Researcher: The target is a glutaredoxin domain-containing protein from Dietzia: MRIIMATTATCSVCPHVMKQLDKRGITYEAIDVTVDEAMRDLMVNQLGRLQAPAFVLLDGDDIATATVLDHCGSYDKSRLLDWQSQLAQTAA

The starting minibinder is: SIRREFRRLLRSDLKKAYRFYERLEKEGLASEKTLREFERLKKRAAREYVKRNGPEAFEKFYN

Predicted starting complex, target first:
Amino acid sequence: MRIIMATTATCSVCPHVMKQLDKRGITYEAIDVTVDEAMRDLMVNQLGRLQAPAFVLLDGDDIATATVLDHCGSYDKSRLLDWQSQLAQTAA
Amino acid sequence: SIRREFRRLLRSDLKKAYRFYERLEKEGLASEKTLREFERLKKRAAREYVKRNGPEAFEKFYN
């Protein structure tokens, strides 16, 4: 189970959001949707999302085949903290 | 009707359609059944938008 942050190179708010995630100890992977085709397909075809930043909670290592457990379209602190808590529980 | 207005926005201004959907959801102005229908329509429109605009769609949509 993993948290992915969908980003783009021109996302001006993304660096600030990343600082907040780091500050709160949230484990995430940033993926640029303009260069990663699998992530782009997931965002559009599965989630119908067109903006960055966006966040996805995945179950699986391969983005093309992983299961989407939850997602949101903006930095939602309480939701991301809950996801991080779920990661900690399944790792234990 | 909100259904007619949403479909009209999807055809004319995708950004406004997304904002309309978010407002309906946040303010509890539409049933879950209606929001699921609108989500399906929104996903179809997103696919077409990305086909037309390529990977840069994610940068163009809000810029």

Modeller: All structures and outcomes here come from computational prediction, and none has been confirmed by experiment.

Researcher: What does Tyr18→Ile + Val50→Arg do?

Modeller: Computed binding goes down. In the starting design, Tyr18 on the binder's second helix hydrogen-bonds to the target's Gly48 backbone and rests against its Leu50, while Val50 on the third helix meets target Val44. Isoleucine cannot make that bond, and arginine brings charge to a nonpolar contact. Either could matter, but the variant has no reliable pose to examine.

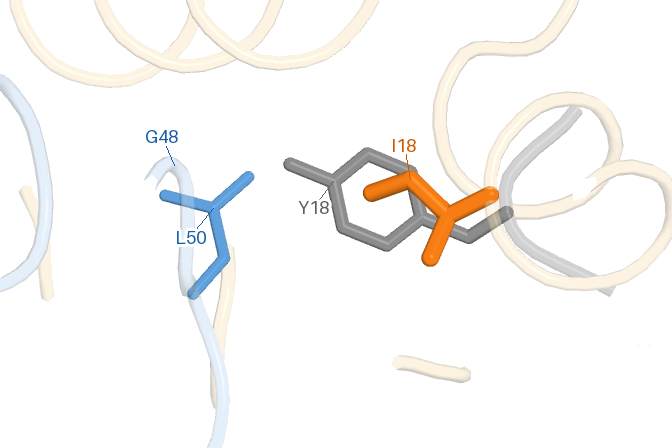
Tyr18→Ile overlaid on the earlier pose near target Gly48 and Leu50, with the old side chain gray, the new one orange and target residues blue. Here and below, any dashes link polar atoms that lie close in one sampled model; only those that persist from model to model count as bonds in the text.

Researcher: And Ala46→Glu + Val50→Asn?

Modeller: This is a poorer predicted binder. The binder's Ala46, also on the third helix, lies against target Gly48 and Leu50, where a larger, charged side chain may not fit. Asparagine also makes the contact with target Val44 polar. With the docking uncertain, both explanations are inferences.

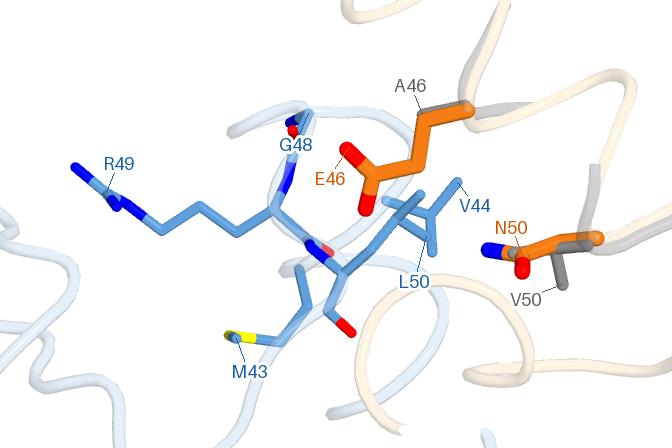
Ala46→Glu + Val50→Asn overlaid on the earlier pose, with target Val44, Gly48 and Leu50.

Researcher: What about Ala57→Met + Glu59→Ala?

Modeller: The pair is predicted to impair binding. On the binder's fourth helix, Ala57 only grazes target Leu50, but Glu59 sits against target Thr8, Thr10 and Thr34 and hydrogen-bonds to Thr10. Losing that bond is a plausible cost, though the new arrangement is unresolved.

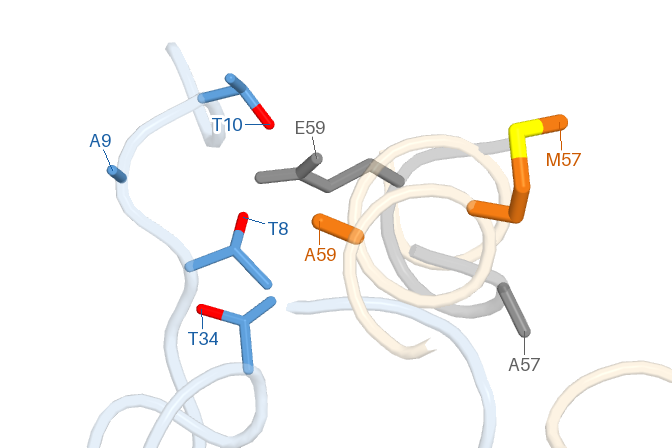
Ala57→Met + Glu59→Ala, with target Thr8, Thr10 and Thr34.

Researcher: How does Lys43→His + Phe61→Tyr fare?

Modeller: It comes out behind in the prediction, without a dependable pose. The binder's Lys43 reaches from the third helix along target Leu47 and Gly48 and bonds to the Gln46 backbone, which histidine may be too short to do. Binder Phe61, on the fourth helix, covers target Leu50, where an added hydroxyl may be unwelcome.

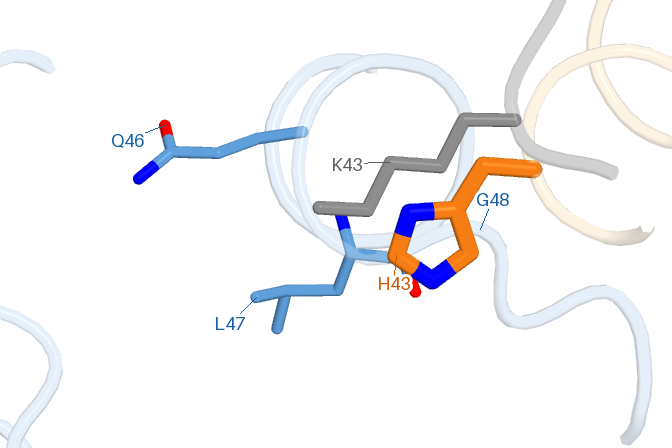
Lys43→His beside target Gln46, Leu47 and Gly48.

Researcher: What happens with Glu59→Tyr + Phe61→Asn?

Modeller: It is predicted to bind more weakly. The binder gives up the carboxylate that bonds to target Thr10, and a small polar amide replaces the ring against target Leu50. No clear binding mode emerges to separate these effects.

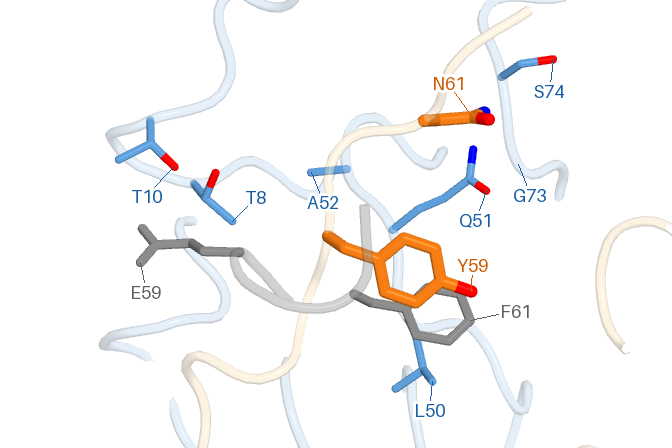
Glu59→Tyr + Phe61→Asn overlaid on the earlier pose, with target Thr8, Thr10 and Leu50.

Researcher: And Lys42→Gln + Glu59→Tyr?

Modeller: Computed binding falls, and the placement is again uncertain. Lys42, on the binder's third helix, only brushes target Gly48 at this stage. Replacing Glu59 disturbs more of the existing interface, but neither mutation is isolated.

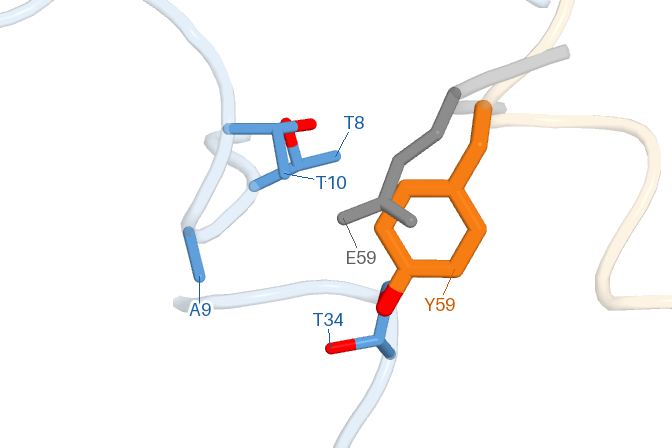
Glu59→Tyr near target Thr8, Thr10 and Thr34.

Researcher: What does Val50→Tyr + Tyr62→Phe give?

Modeller: A poorer predicted binder. Tyr62, near the binder's C-terminus, leans on target Gln51 and hydrogen-bonds to it, and phenylalanine lacks the hydroxyl for that. A ring at binder position 50 might also crowd target Val44, though no trustworthy pose confirms it. The starting sequence remains the working design.

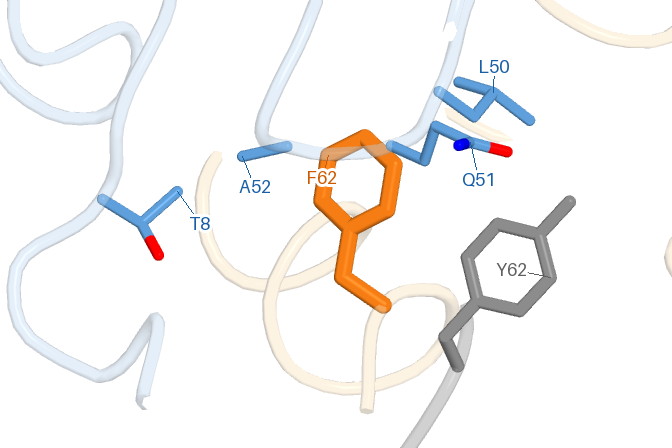
Tyr62→Phe overlaid on the earlier pose, with target Leu50, Gln51 and Ala52.

Researcher: How about Phe38→Leu + Tyr62→Asn?

Modeller: Computed binding goes up, and this becomes the working design. Binder Asn62 trades tyrosine's bond to target Gln51 for bonds to the backbone of target Leu50 and Ala52, while lying against Gln51 and Ala52. A short amide suits exposed loop backbone because it can both donate and accept hydrogen bonds. Binder Tyr18 also gains contact with target Gln51, although Glu59 loses its bond to target Thr10 and Pro55 eases away from target Thr34 and Arg40. Binder position 38 has no stable contact before or after, so Asn62 is the likelier contributor, but leucine could act indirectly.

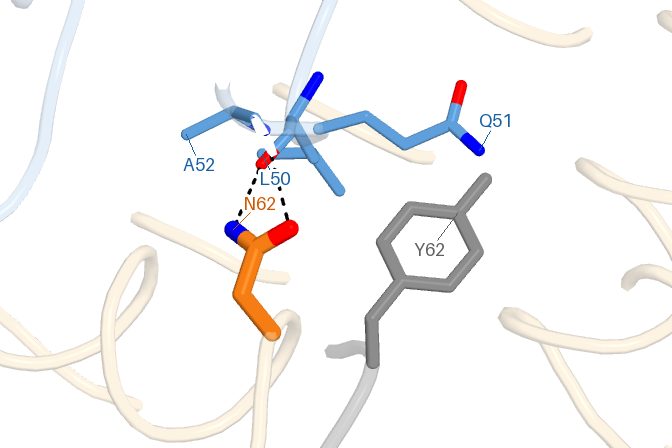
Tyr62→Asn beside target Leu50, Gln51 and Ala52.

Researcher: What about Phe58→Leu + Phe61→Leu?

Modeller: It is predicted to bind much more weakly. The binder's Phe58, on the fourth helix, nestles among target Val33, Arg40, Met43, Val44 and Leu50, while Phe61 covers target Leu50 and Gln51. Leucine is still hydrophobic, so ring size and shape probably matter here, though the variant's pose is unreliable.

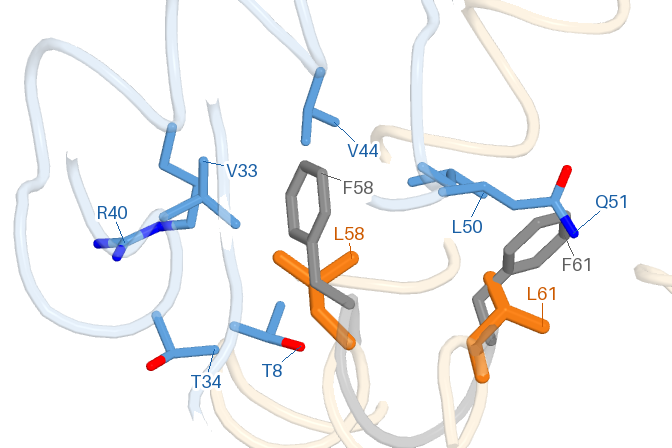
Phe58→Leu + Phe61→Leu, with target Val33, Arg40, Val44, Leu50 and Gln51.

Researcher: And Lys42→Phe + Pro55→Lys?

Modeller: This variant comes out behind in the prediction, with no settled pose. Both binder residues only skim the target, so lost contacts explain little. Phenylalanine may be too bulky beside target Gly48, or lysine may loosen the binder's loop and put positive charge near target Arg40.

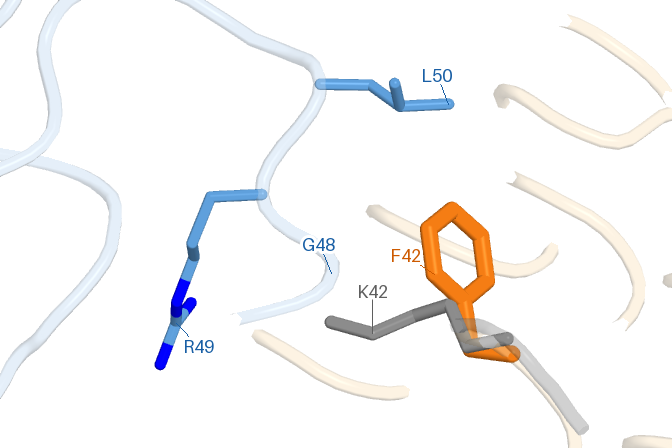
Lys42→Phe near target Gly48, Arg49 and Leu50.

Researcher: What is the effect of Val50→Arg + Asn62→Ser?

Modeller: It is predicted to impair binding. Serine may be too short to reproduce the binder's bonds to the backbone of target Leu50 and Ala52, and arginine again replaces the nonpolar partner of target Val44. The docking is too uncertain to say which matters more.

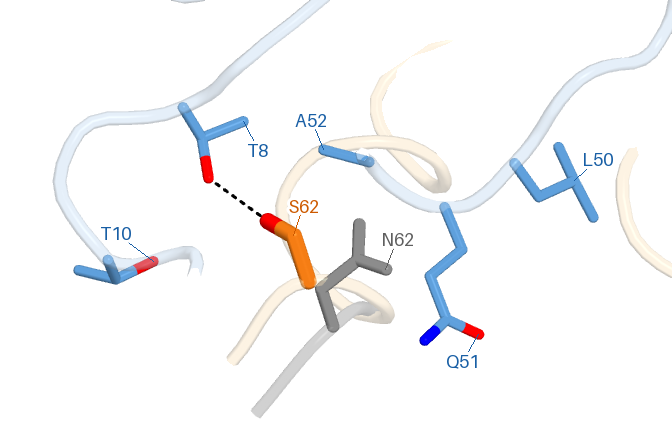
Asn62→Ser near target Leu50, Gln51 and Ala52.

Researcher: How does Glu22→Arg + Arg47→Gln do?

Modeller: It is a better predicted binder, and both mutations carry forward. On the binder's second helix, Glu22 hardly reaches target Gln51, whereas the longer arginine lies along it and bonds to the target's Gly73 backbone. On the third helix, Gln47 keeps arginine's contact with target Val44 and turns simple contact with target Asn45 into a hydrogen bond. Binder Glu25 also forms a salt bridge with target Arg49, while Tyr18 lets go of target Gln51. The new polar pairings plausibly explain the gain, but the credit cannot be divided.

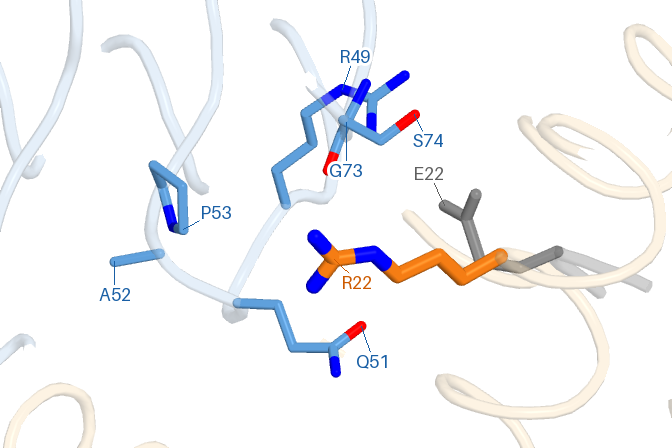
Glu22→Arg with target Arg49, Gln51 and Gly73.

Researcher: What about Leu14→Asp + Val50→Ile?

Modeller: Computed binding drops sharply, leaving no credible pose. Leu14, on the binder's second helix, only grazes target Leu50, but aspartate brings charge near that nonpolar residue and favors helices less. Isoleucine is a mild change, yet might crowd target Val44.

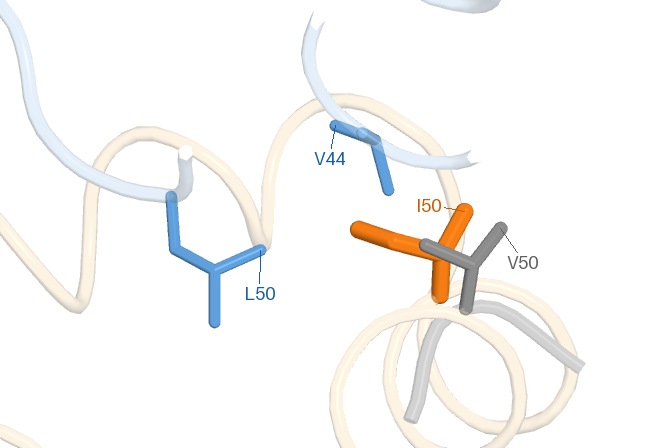
Val50→Ile beside target Val44 and Leu50.

Researcher: And Phe61→Val alone?

Modeller: That is a far poorer predicted binder, and here the cause is isolated to one position. Valine probably cannot span target Leu50 and Gln51 as the ring does, and its branched shape suits a helix less well. The variant's placement is uncertain, but being hydrophobic is evidently not enough.

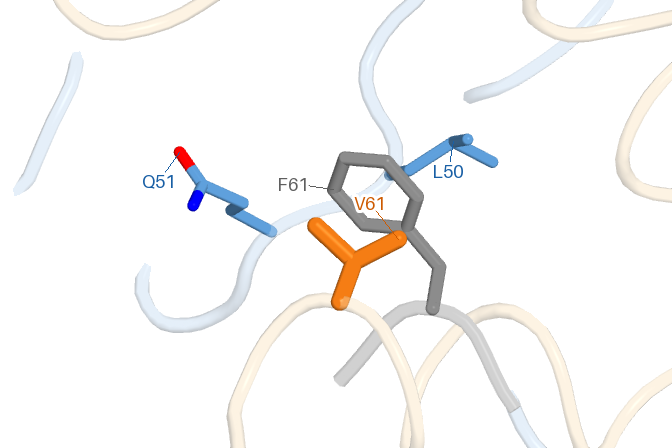
Phe61→Val beside target Leu50 and Gln51.

Researcher: What does Lys42→Ser do?

Modeller: It is predicted to bind much more tightly and becomes the working design. By this stage, binder Lys42 bonds to the target's Gly48 backbone, but its positive charge sits close to target Arg49. Serine removes that pairing and nestles against Gly48. Binder Tyr18, Tyr21 and Glu25 gain packing on target Gly48, Arg49 and Cys72 respectively, while Lys43 loses touch with target Asn45. Relief of repulsion probably helps. Small size may too, since glutamine and phenylalanine also removed the charge yet fell behind, albeit in earlier designs and alongside other mutations.

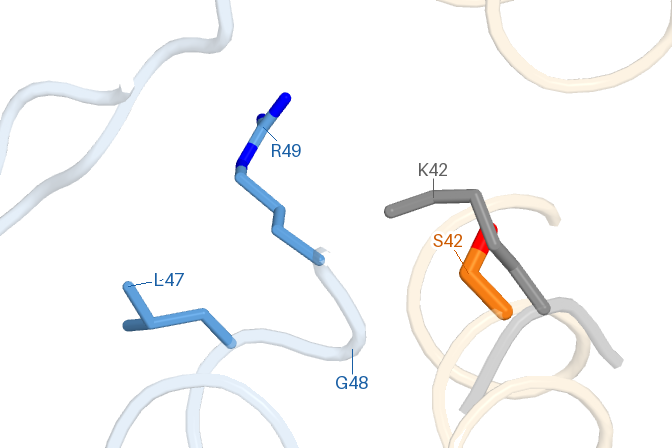
Lys42→Ser with target Leu47, Gly48 and Arg49.

Researcher: How about Tyr18→Leu + Glu59→Tyr?

Modeller: Computed binding is about unchanged, so neither is kept. Binder Leu18 still meets target Leu50 but loses tyrosine's bond to Gly48 and its packing on Gly48 and Arg49. Tyr59 scarcely reaches target Thr34, which glutamate rested on, and Asn62 slips off target Gln51. New contacts may compensate: binder Lys26 meets target Ser74, and Asn63 bonds to target Thr10. Tyr59 may also cost less than before because glutamate's bond to Thr10 is already gone.

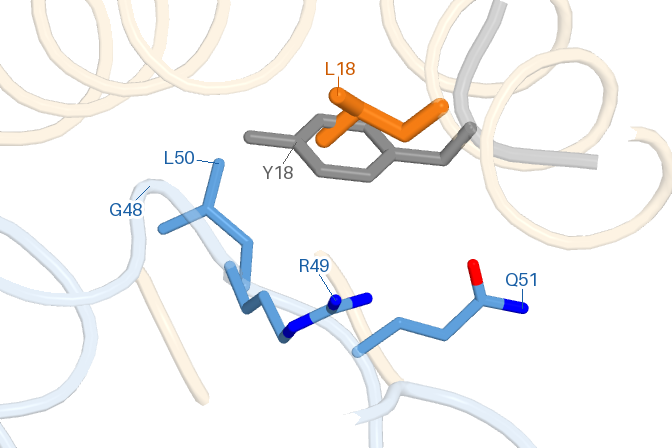
Tyr18→Leu near target Gly48, Arg49, Leu50 and Gln51.

Researcher: And Leu14→Met + Tyr21→Trp?

Modeller: The pair comes out ahead in the prediction and enters the working design. On the binder's second helix, Tyr21 lies against target Arg49 and hydrogen-bonds to it. Tryptophan gives up the bond but spreads its larger ring over target Gly48, Arg49 and His71. Binder Tyr18 shifts its backbone bond from target Gly48 to Leu50 and its packing from Gly48 to Gln51, which Arg22 no longer packs against. Ser42 gains a bond to the target's Gly48 backbone. Met14, like leucine, only grazes target Leu50, so tryptophan looks the likelier cause, though it is not isolated.

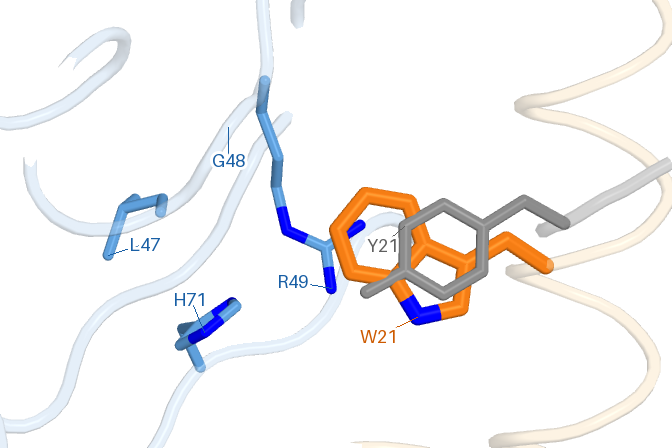
Tyr21→Trp with target Gly48, Arg49 and His71.

Researcher: What happens with Glu25→Leu + Phe61→Gln?

Modeller: Predicted binding falls steeply, with no dependable pose. The binder's Glu25 forms the salt bridge with target Arg49, touches Cys72 and bonds to the Gly73 backbone, and leucine can make neither polar interaction. Glutamine also removes the ring over target Leu50 and Gln51. Since replacing Phe61 alone was so costly, the share due to Glu25 is unknown.

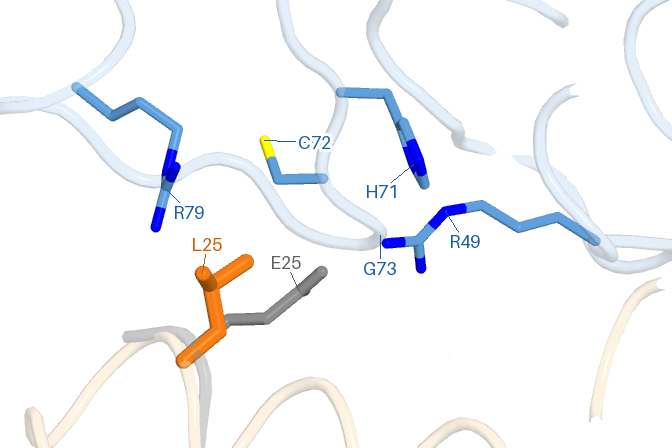
Glu25→Leu overlaid on the earlier pose, with target Arg49, Cys72 and Gly73.

Researcher: Which design is best overall?

Modeller: The one carrying Leu14→Met + Tyr21→Trp + Glu22→Arg + Phe38→Leu + Lys42→Ser + Arg47→Gln + Tyr62→Asn. It is predicted to bind far more tightly than the start, with a confidently modelled interface. Its sequence is: SIRREFRRLLRSDMKKAYRFWRRLEKEGLASEKTLRELERLSKRAAQEYVKRNGPEAFEKFNN

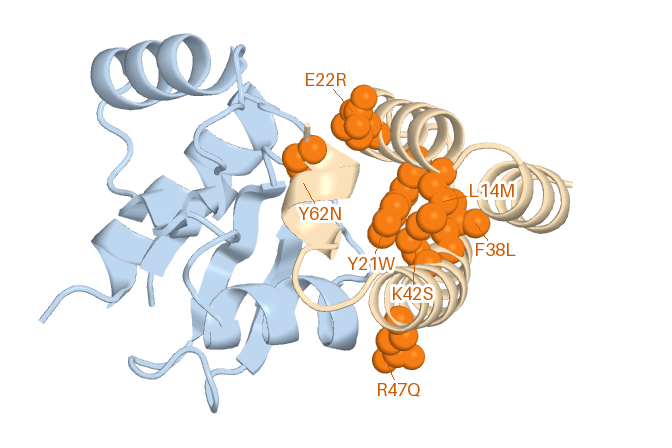
The final complex, with the target pale blue, the binder pale orange and side chains that differ from the start as orange spheres.

Researcher: So what does this target want from a binder?

Modeller: The predictions favor enclosing the target's loop from Gly48 to Ala52, with nonpolar packing around its Leu50 and neighboring Val44. On the binder, that means phenylalanine at 58 and 61, small Ala46, and Val50, whose replacements all fell behind, though always in pairs. Tyr18 adds packing and a backbone bond but appears more replaceable.

Around target Arg49, they favor a broad ring at binder position 21, an acid at 25 and a small, uncharged serine at 42. At the edges, they favor polar side chains of suitable reach: Asn62 for the target's Leu50 and Ala52 backbone, Gln47 for its Asn45, and Arg22, which in the final model bonds to its Gln51 and lies against Gly73 and Ser74.

The clearest things to avoid are shrinking Phe61 and putting lysine at binder position 42, beside target Arg49. Paired mutations also suggest avoiding a smaller residue at 58, bulk at 42, and charge at 14, 46 or 50.